# Pairing a minibinder with the edge of a PRC-barrel

An exposed β-strand poses a mixed chemical problem. Its backbone needs hydrogen-bond partners in the right register, while the side chains around it range from greasy to charged, and a binder has to accommodate them all. Here the strand belongs to a PRC-barrel domain-containing protein from unclassified Candidatus Bathyarchaeota, and its partner is a 68-residue minibinder.

Target: MLAGNLYDKIVYSKDMVELGKVKNFEINPDGMKVTHFILKLENDAAKQLLGKRPRLRQAKVRVKTENIENIKDAIILGQSVEELKGTIDKL

Starting binder: MEVENMAILDKYVLVLARDYDGTYLFYRIKRPPSGRIYLAEKNSVEISEEEAREAYEALKRLKEALAQ

Structure prediction before any mutation:
């Protein structure tokens, strides 16, 4: 079953670093609004964004949907890797 | 992705959403005791536009019933 085109879609930073893939969406039920998506990070991106990766499982982070600049074959975020360090939340 | 309508029940959250390409998705999500609510692919089914209209109205009626 294809549940839309966004699950597992590849996500790049503004400076075109491959960050990982969309895993999930987080909603705010009060406003009926998708506010964040959950990004499952590639190992190299996890090192860049979060520093050392102590576990074998892929890290996941929450990214605000307002950060999405473009959706086509991939999602492009409006922030560089360096900027994202200040705006993402480790899950 | 945009939430078109939703209803919060005691044990479940029901969500009608629309993806950026116009695809309608319907979710039935087991309500966690605490924490954030996620639109997980495993809880979704793709539905037609006609089914989406019906789901929208059903969610509306459900919310009205719960408000009483």

All structures and binding outcomes here are predictions, with no measurements behind them.

In the starting model, the binder's fourth strand pairs with the target through backbone hydrogen bonds, I37 to target I27 and L39 to target F25. Each mutant is built on and compared with the reference, the best design so far. Residues belong to the binder unless labelled as the target's.

## M6L + D19E + I37Y

With M6L + D19E + I37Y, the binder is predicted to bind more tightly. D19 only rests against target L6, whereas the longer E19 hydrogen-bonds to the backbone of target N5 and L6. Y37 keeps the strand pairing and the packing against target I27 and P29, while binder L6 gives up target I27. The new hydrogen bonds may explain the gain, though no edit is isolated. This mutant becomes the reference.

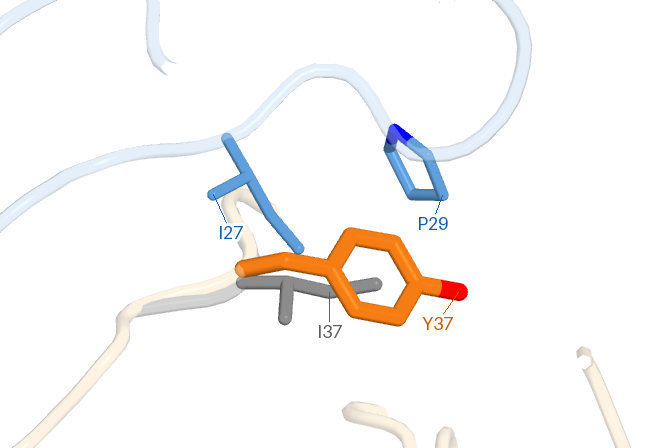
I37Y beside target I27 and P29, with the old side chain gray, the new one orange and target residues blue. Here and below, any dashes link polar atoms that lie close in one sampled model; some don't hold up in repeat predictions, and the text doesn't count them.

## E4F + E41W

Relative to the reference, E4F + E41W makes a far poorer predicted binder. Position 4 still only grazes target M32. W41 removes a like-charge pairing with target D8 and reaches target N5, but R36 loses its salt bridge to target E26 and A40 its backbone hydrogen bond to target N24. The added bulk may disturb these polar contacts.

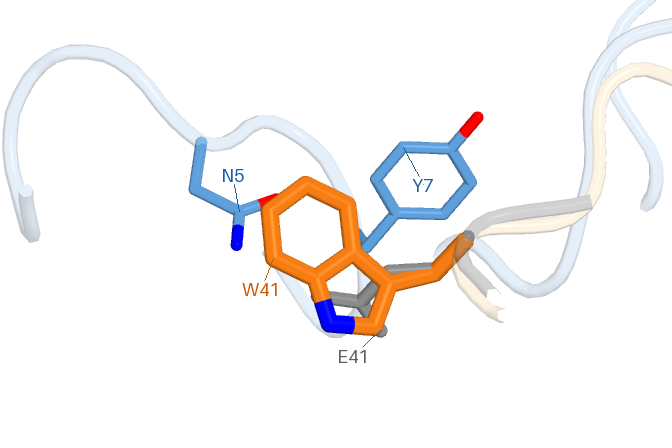
E41W with target N5 and Y7.

## D21N + R36M + A40I

D21N + R36M + A40I seems to hurt predicted binding. M36 lies against target E26 but cannot form arginine's salt bridge. I40 touches target N24 without the earlier hydrogen bond, N21 leaves target G4, and I8 loses target P29. Any of these losses could contribute.

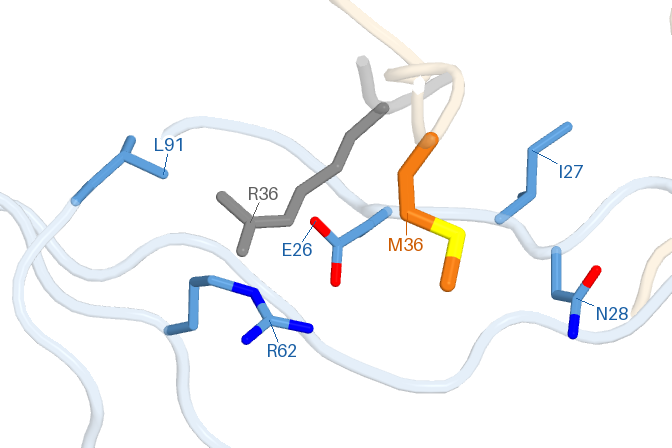
R36M among target E26, N28 and R62.

## D21N + A40R + E41R

D21N + A40R + E41R strengthens modelled binding. R41 stays against target Y7 and replaces the like-charge pairing with a salt bridge to target D8. R40 trades the backbone hydrogen bond to target N24 for packing, and N21 shifts from target G4 to A3. Better charge matching is plausible, but the edits share the credit, and all enter the reference.

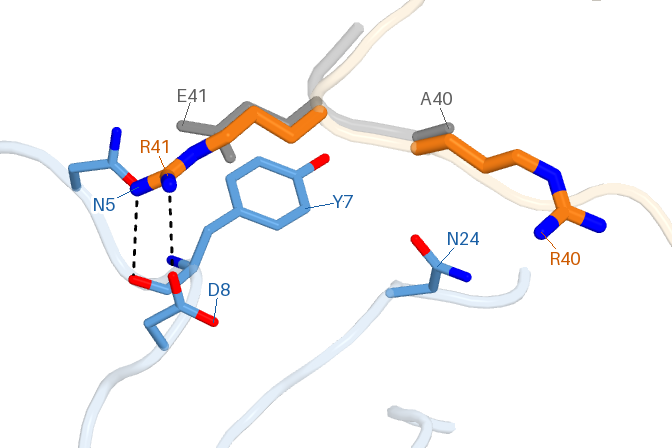
E41R and A40R near target Y7, D8 and N24.

## Y20M + Y38K

The predicted affinity of Y20M + Y38K sinks far below the reference. Y20 covers target I71 and Y38 covers target E26 and I38, while their replacements only skim the surface. Lysine forms no salt bridge with target E26, so a nearby opposite charge does not guarantee an ion pair.

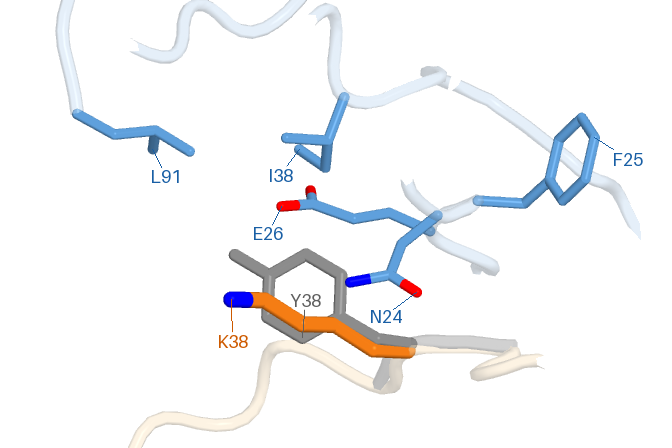
Y38K near target N24, F25, E26 and I38.

## L39I + R40L + R41M

Incorporating L39I + R40L + R41M is expected to reduce affinity sharply. In the reference, L39 sits against target F25 and I27, R40 meets target N24, and R41 pairs with target D8. The mutant cannot be placed reliably, so its contacts are unknown. A β-branched residue may fit position 39 poorly, but two positive charges also disappear.

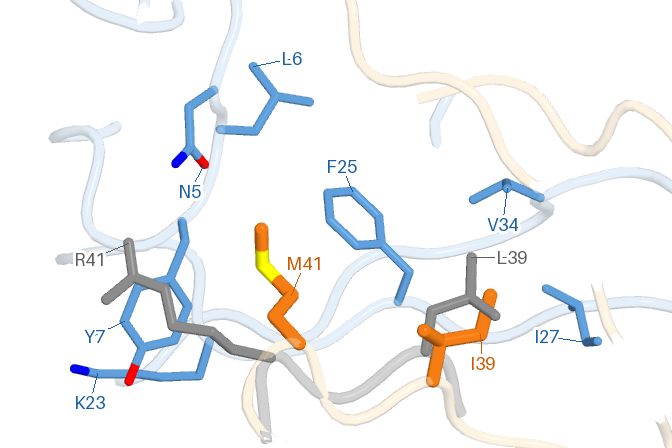
L39I and R41M with target Y7, F25 and I27.

## E19A + R36I + L39V

With E19A + R36I + L39V, the binder is predicted to bind much more loosely. Alanine cannot make E19's hydrogen bonds, I36 loses target R62, and Y37 stops packing against target I27. V39 keeps leucine's partners, and new contacts appear, including a Y38 hydrogen bond to target E26. These apparently fail to compensate.

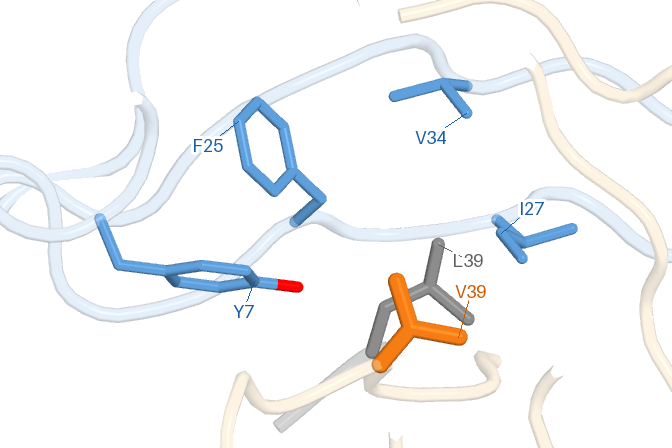
L39V among target Y7, F25, I27 and V34.

## N21F + R36D + L39Y

N21F + R36D + L39Y makes a far poorer predicted binder than the reference. No dependable bound arrangement emerges. Tyrosine may be too large for leucine's place against target F25 and I27, and D36 could repel target E26.

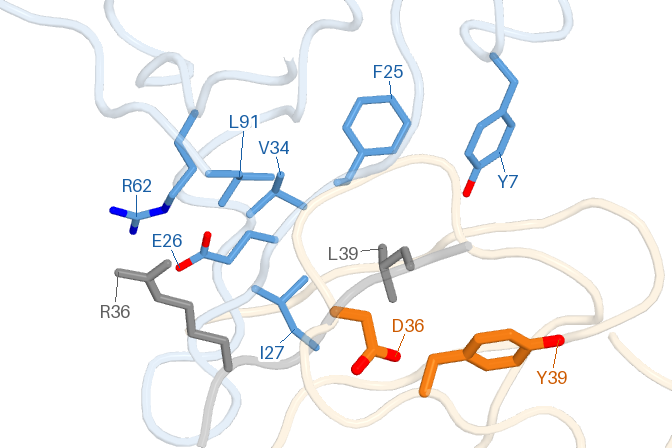
L39Y and R36D laid onto the earlier design's pose, near target F25, E26, I27 and R62.

## T23Y + Y37D

T23Y + Y37D seems to hurt predicted binding badly. T23 only brushes target A3 and G4, but Y37 covers target I27 and P29, a nonpolar patch where a carboxylate would be costly to bury. That is an inference, since the mutant's placement is uncertain.

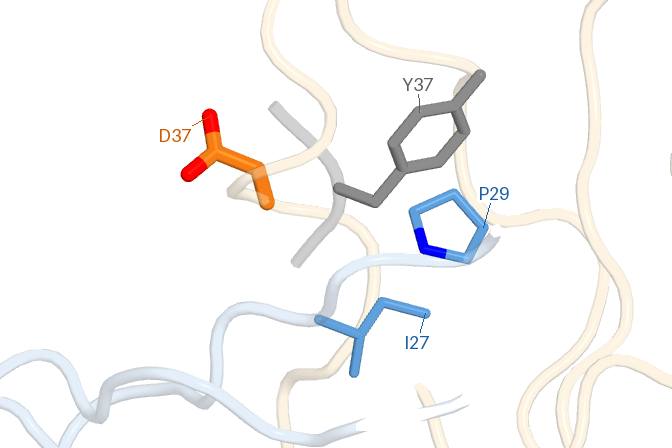
Y37D laid onto the earlier design's pose, beside target I27 and P29.

## N5Y + T23S + K63M

N5Y + T23S + K63M greatly weakens modelled binding. Position 5 still grazes target M32, and positions 23 and 63 lose only marginal contacts. The interface changes do not explain so large a drop.

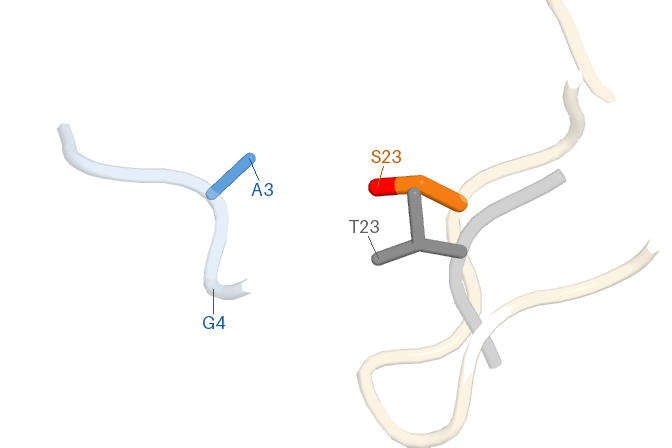
T23S near target A3 and G4.

## E19M + Y37F

The predicted affinity of E19M + Y37F falls far below the reference. M19 lies against target L6 and Y7 but loses the hydrogen bonds to the target backbone, while F37 keeps tyrosine's contacts. As with E19A, the missing carboxylate is a suspect, though the lost hydroxyl may matter too.

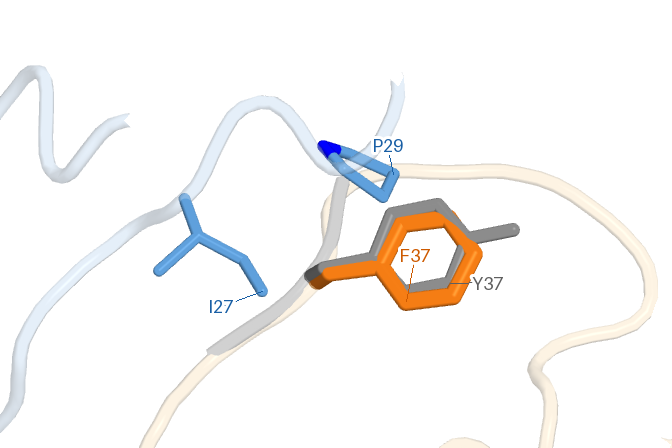
Y37F beside target I27 and P29.

## Y20M + R41W

Incorporating Y20M + R41W is expected to reduce affinity. M20 still meets target I71 and W41 still meets target Y7. The visible loss is the salt bridge to target D8, but its effect cannot be separated from the changes in shape.

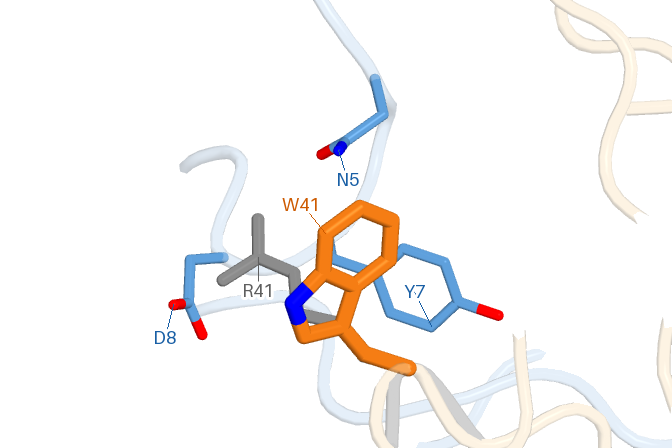
R41W with target N5, Y7 and D8.

## V15I + L39Q

With V15I + L39Q, the binder is predicted to bind far more loosely, and it has no reliable docked position. V15 hardly reaches target I27, whereas L39 nestles against target F25 and I27. A polar amide probably suits that greasy spot poorly.

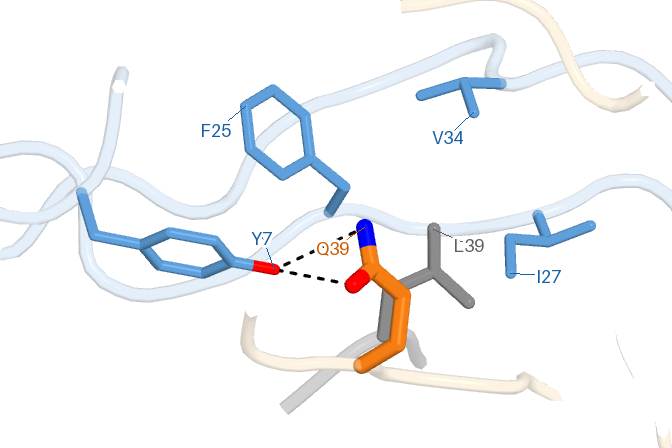
L39Q among target Y7, F25, I27 and V34.

## Y20N + L62E

Relative to the reference, Y20N + L62E makes a better predicted binder. Tyrosine's packing against target I71 gives way to a light touch on target L6 and I71, and helix position 62 has no steady target contact either way. The contacts do not explain the gain. Both edits are carried forward.

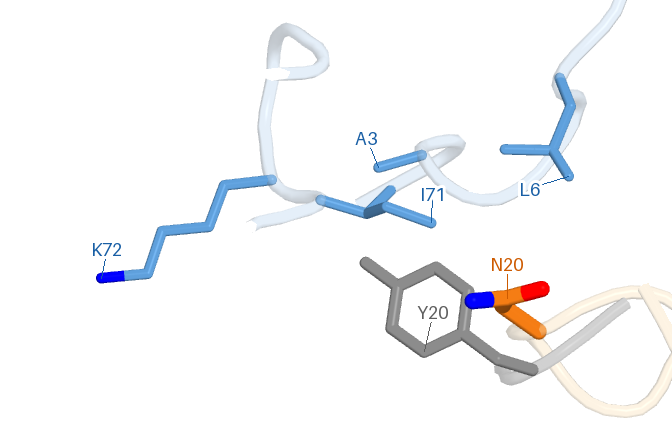
Y20N near target L6 and I71.

## M1Q + N21F + Y37F

M1Q + N21F + Y37F seems to hurt predicted binding severely. Q1 stays on target F25, and F21 leaves target G4 to graze target I71. F37 again keeps its contacts, yet both mutants containing it fare badly, so it cannot be assumed harmless.

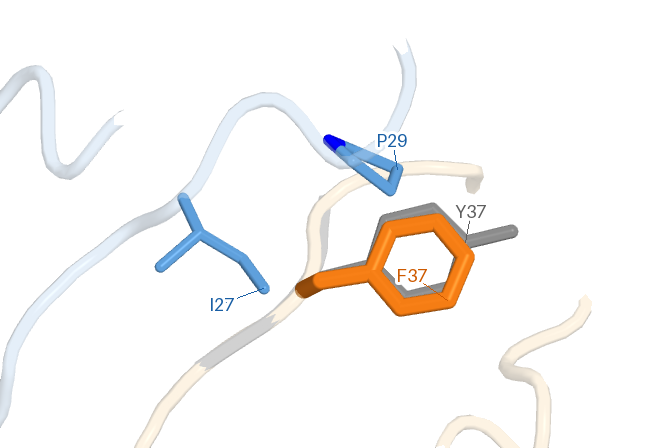
Y37F with target I27 and P29.

## L39M + R40E + R41L

L39M + R40E + R41L weakens modelled binding. Flexible, nonpolar M39 preserves leucine's contacts, and E40 still meets target N24. L41 stays on target Y7 but loses the salt bridge. A more negative loop near target D8 may contribute, as may methionine's different shape.

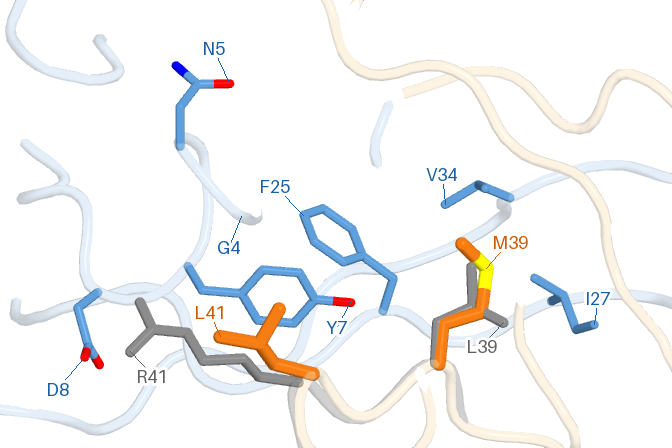
L39M and R41L with target Y7, D8, F25 and I27.

## P33G + Y38I

The predicted affinity of P33G + Y38I rises above the reference. Binder I38 keeps target E26 and exchanges target I38 for N24. Position 33 still makes no steady contact, but M1 gains target V34 and L25 gains target A3 and G4. A strand-favoring isoleucine and a more flexible loop may let the binder settle better. This mutant becomes the reference.

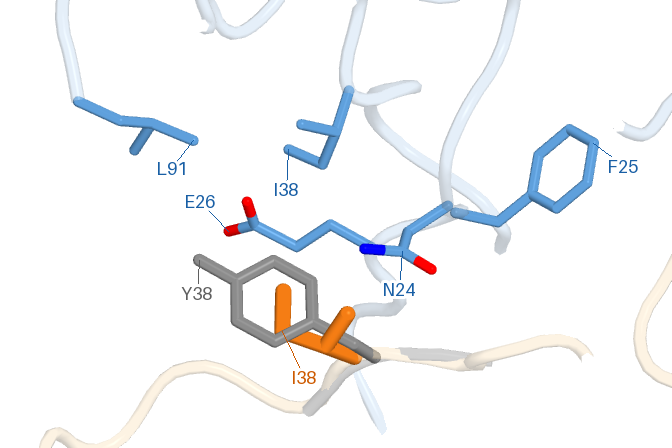
Y38I near target N24, E26 and I38.

## L6M + R41E

Incorporating L6M + R41E is expected to leave affinity about level, so the reference stays. E41 replaces the salt bridge to target D8 with a like-charge pairing, and L25 loses target A3 and G4. Meanwhile, M6 gains target I27 and R36 forms a salt bridge with target E26. Either these changes cancel, or the charge at position 41 matters less than it seemed.

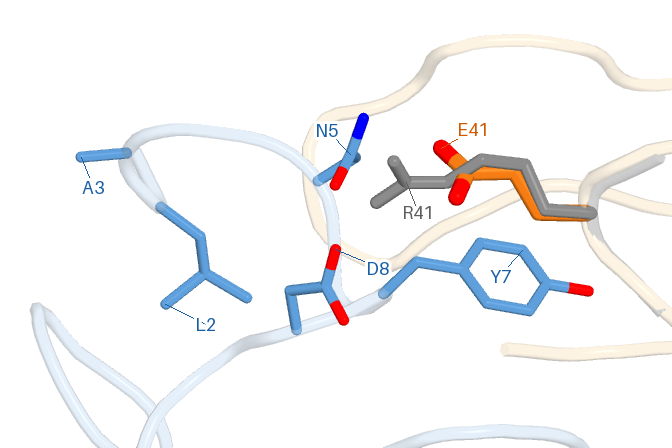
R41E near target Y7 and D8.

## What this target wants

The best design carries M6L + D19E + Y20N + D21N + P33G + I37Y + Y38I + A40R + E41R + L62E. It is predicted to bind far better than the start, with a confidently modelled interface.

Final binder: MEVENLAILDKYVLVLARENNGTYLFYRIKRPGSGRYILRRKNSVEISEEEAREAYEALKREKEALAQ

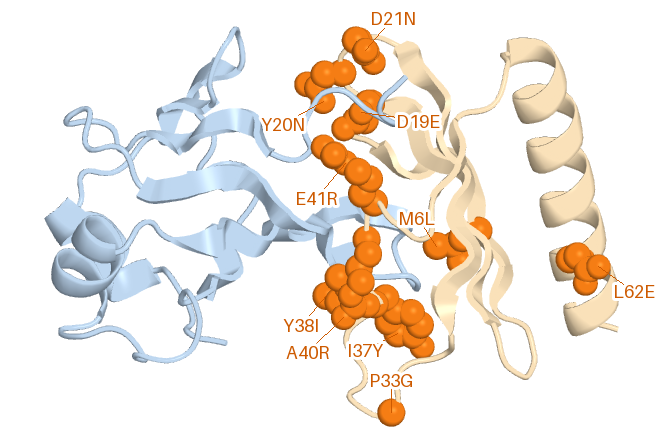
The final complex, with the target pale blue, the binder pale orange and side chains that differ from the start as orange spheres.

The predictions favor a strand paired with target F25 and I27 through binder positions 39 and 37. Since every mutant combines edits, the side-chain preferences are inferences: leucine at 39 against target F25 and I27, tyrosine at 37 over target I27 and P29, and isoleucine between them. M1, V3, L6 and I8 extend the nonpolar cover across target F25, V34, M32 and P29.

Around that core, they favor glutamate at 19 to hydrogen-bond with the backbone of target N5 and L6, arginine at 36 beside target E26, and arginines at 40 and 41, although the salt bridge to target D8 appears dispensable. They disfavor mutants with β-branched, aromatic or polar residues at 39, aspartate or phenylalanine at 37, lysine at 38, nonpolar residues at 19, or large aromatics at 21 and 41.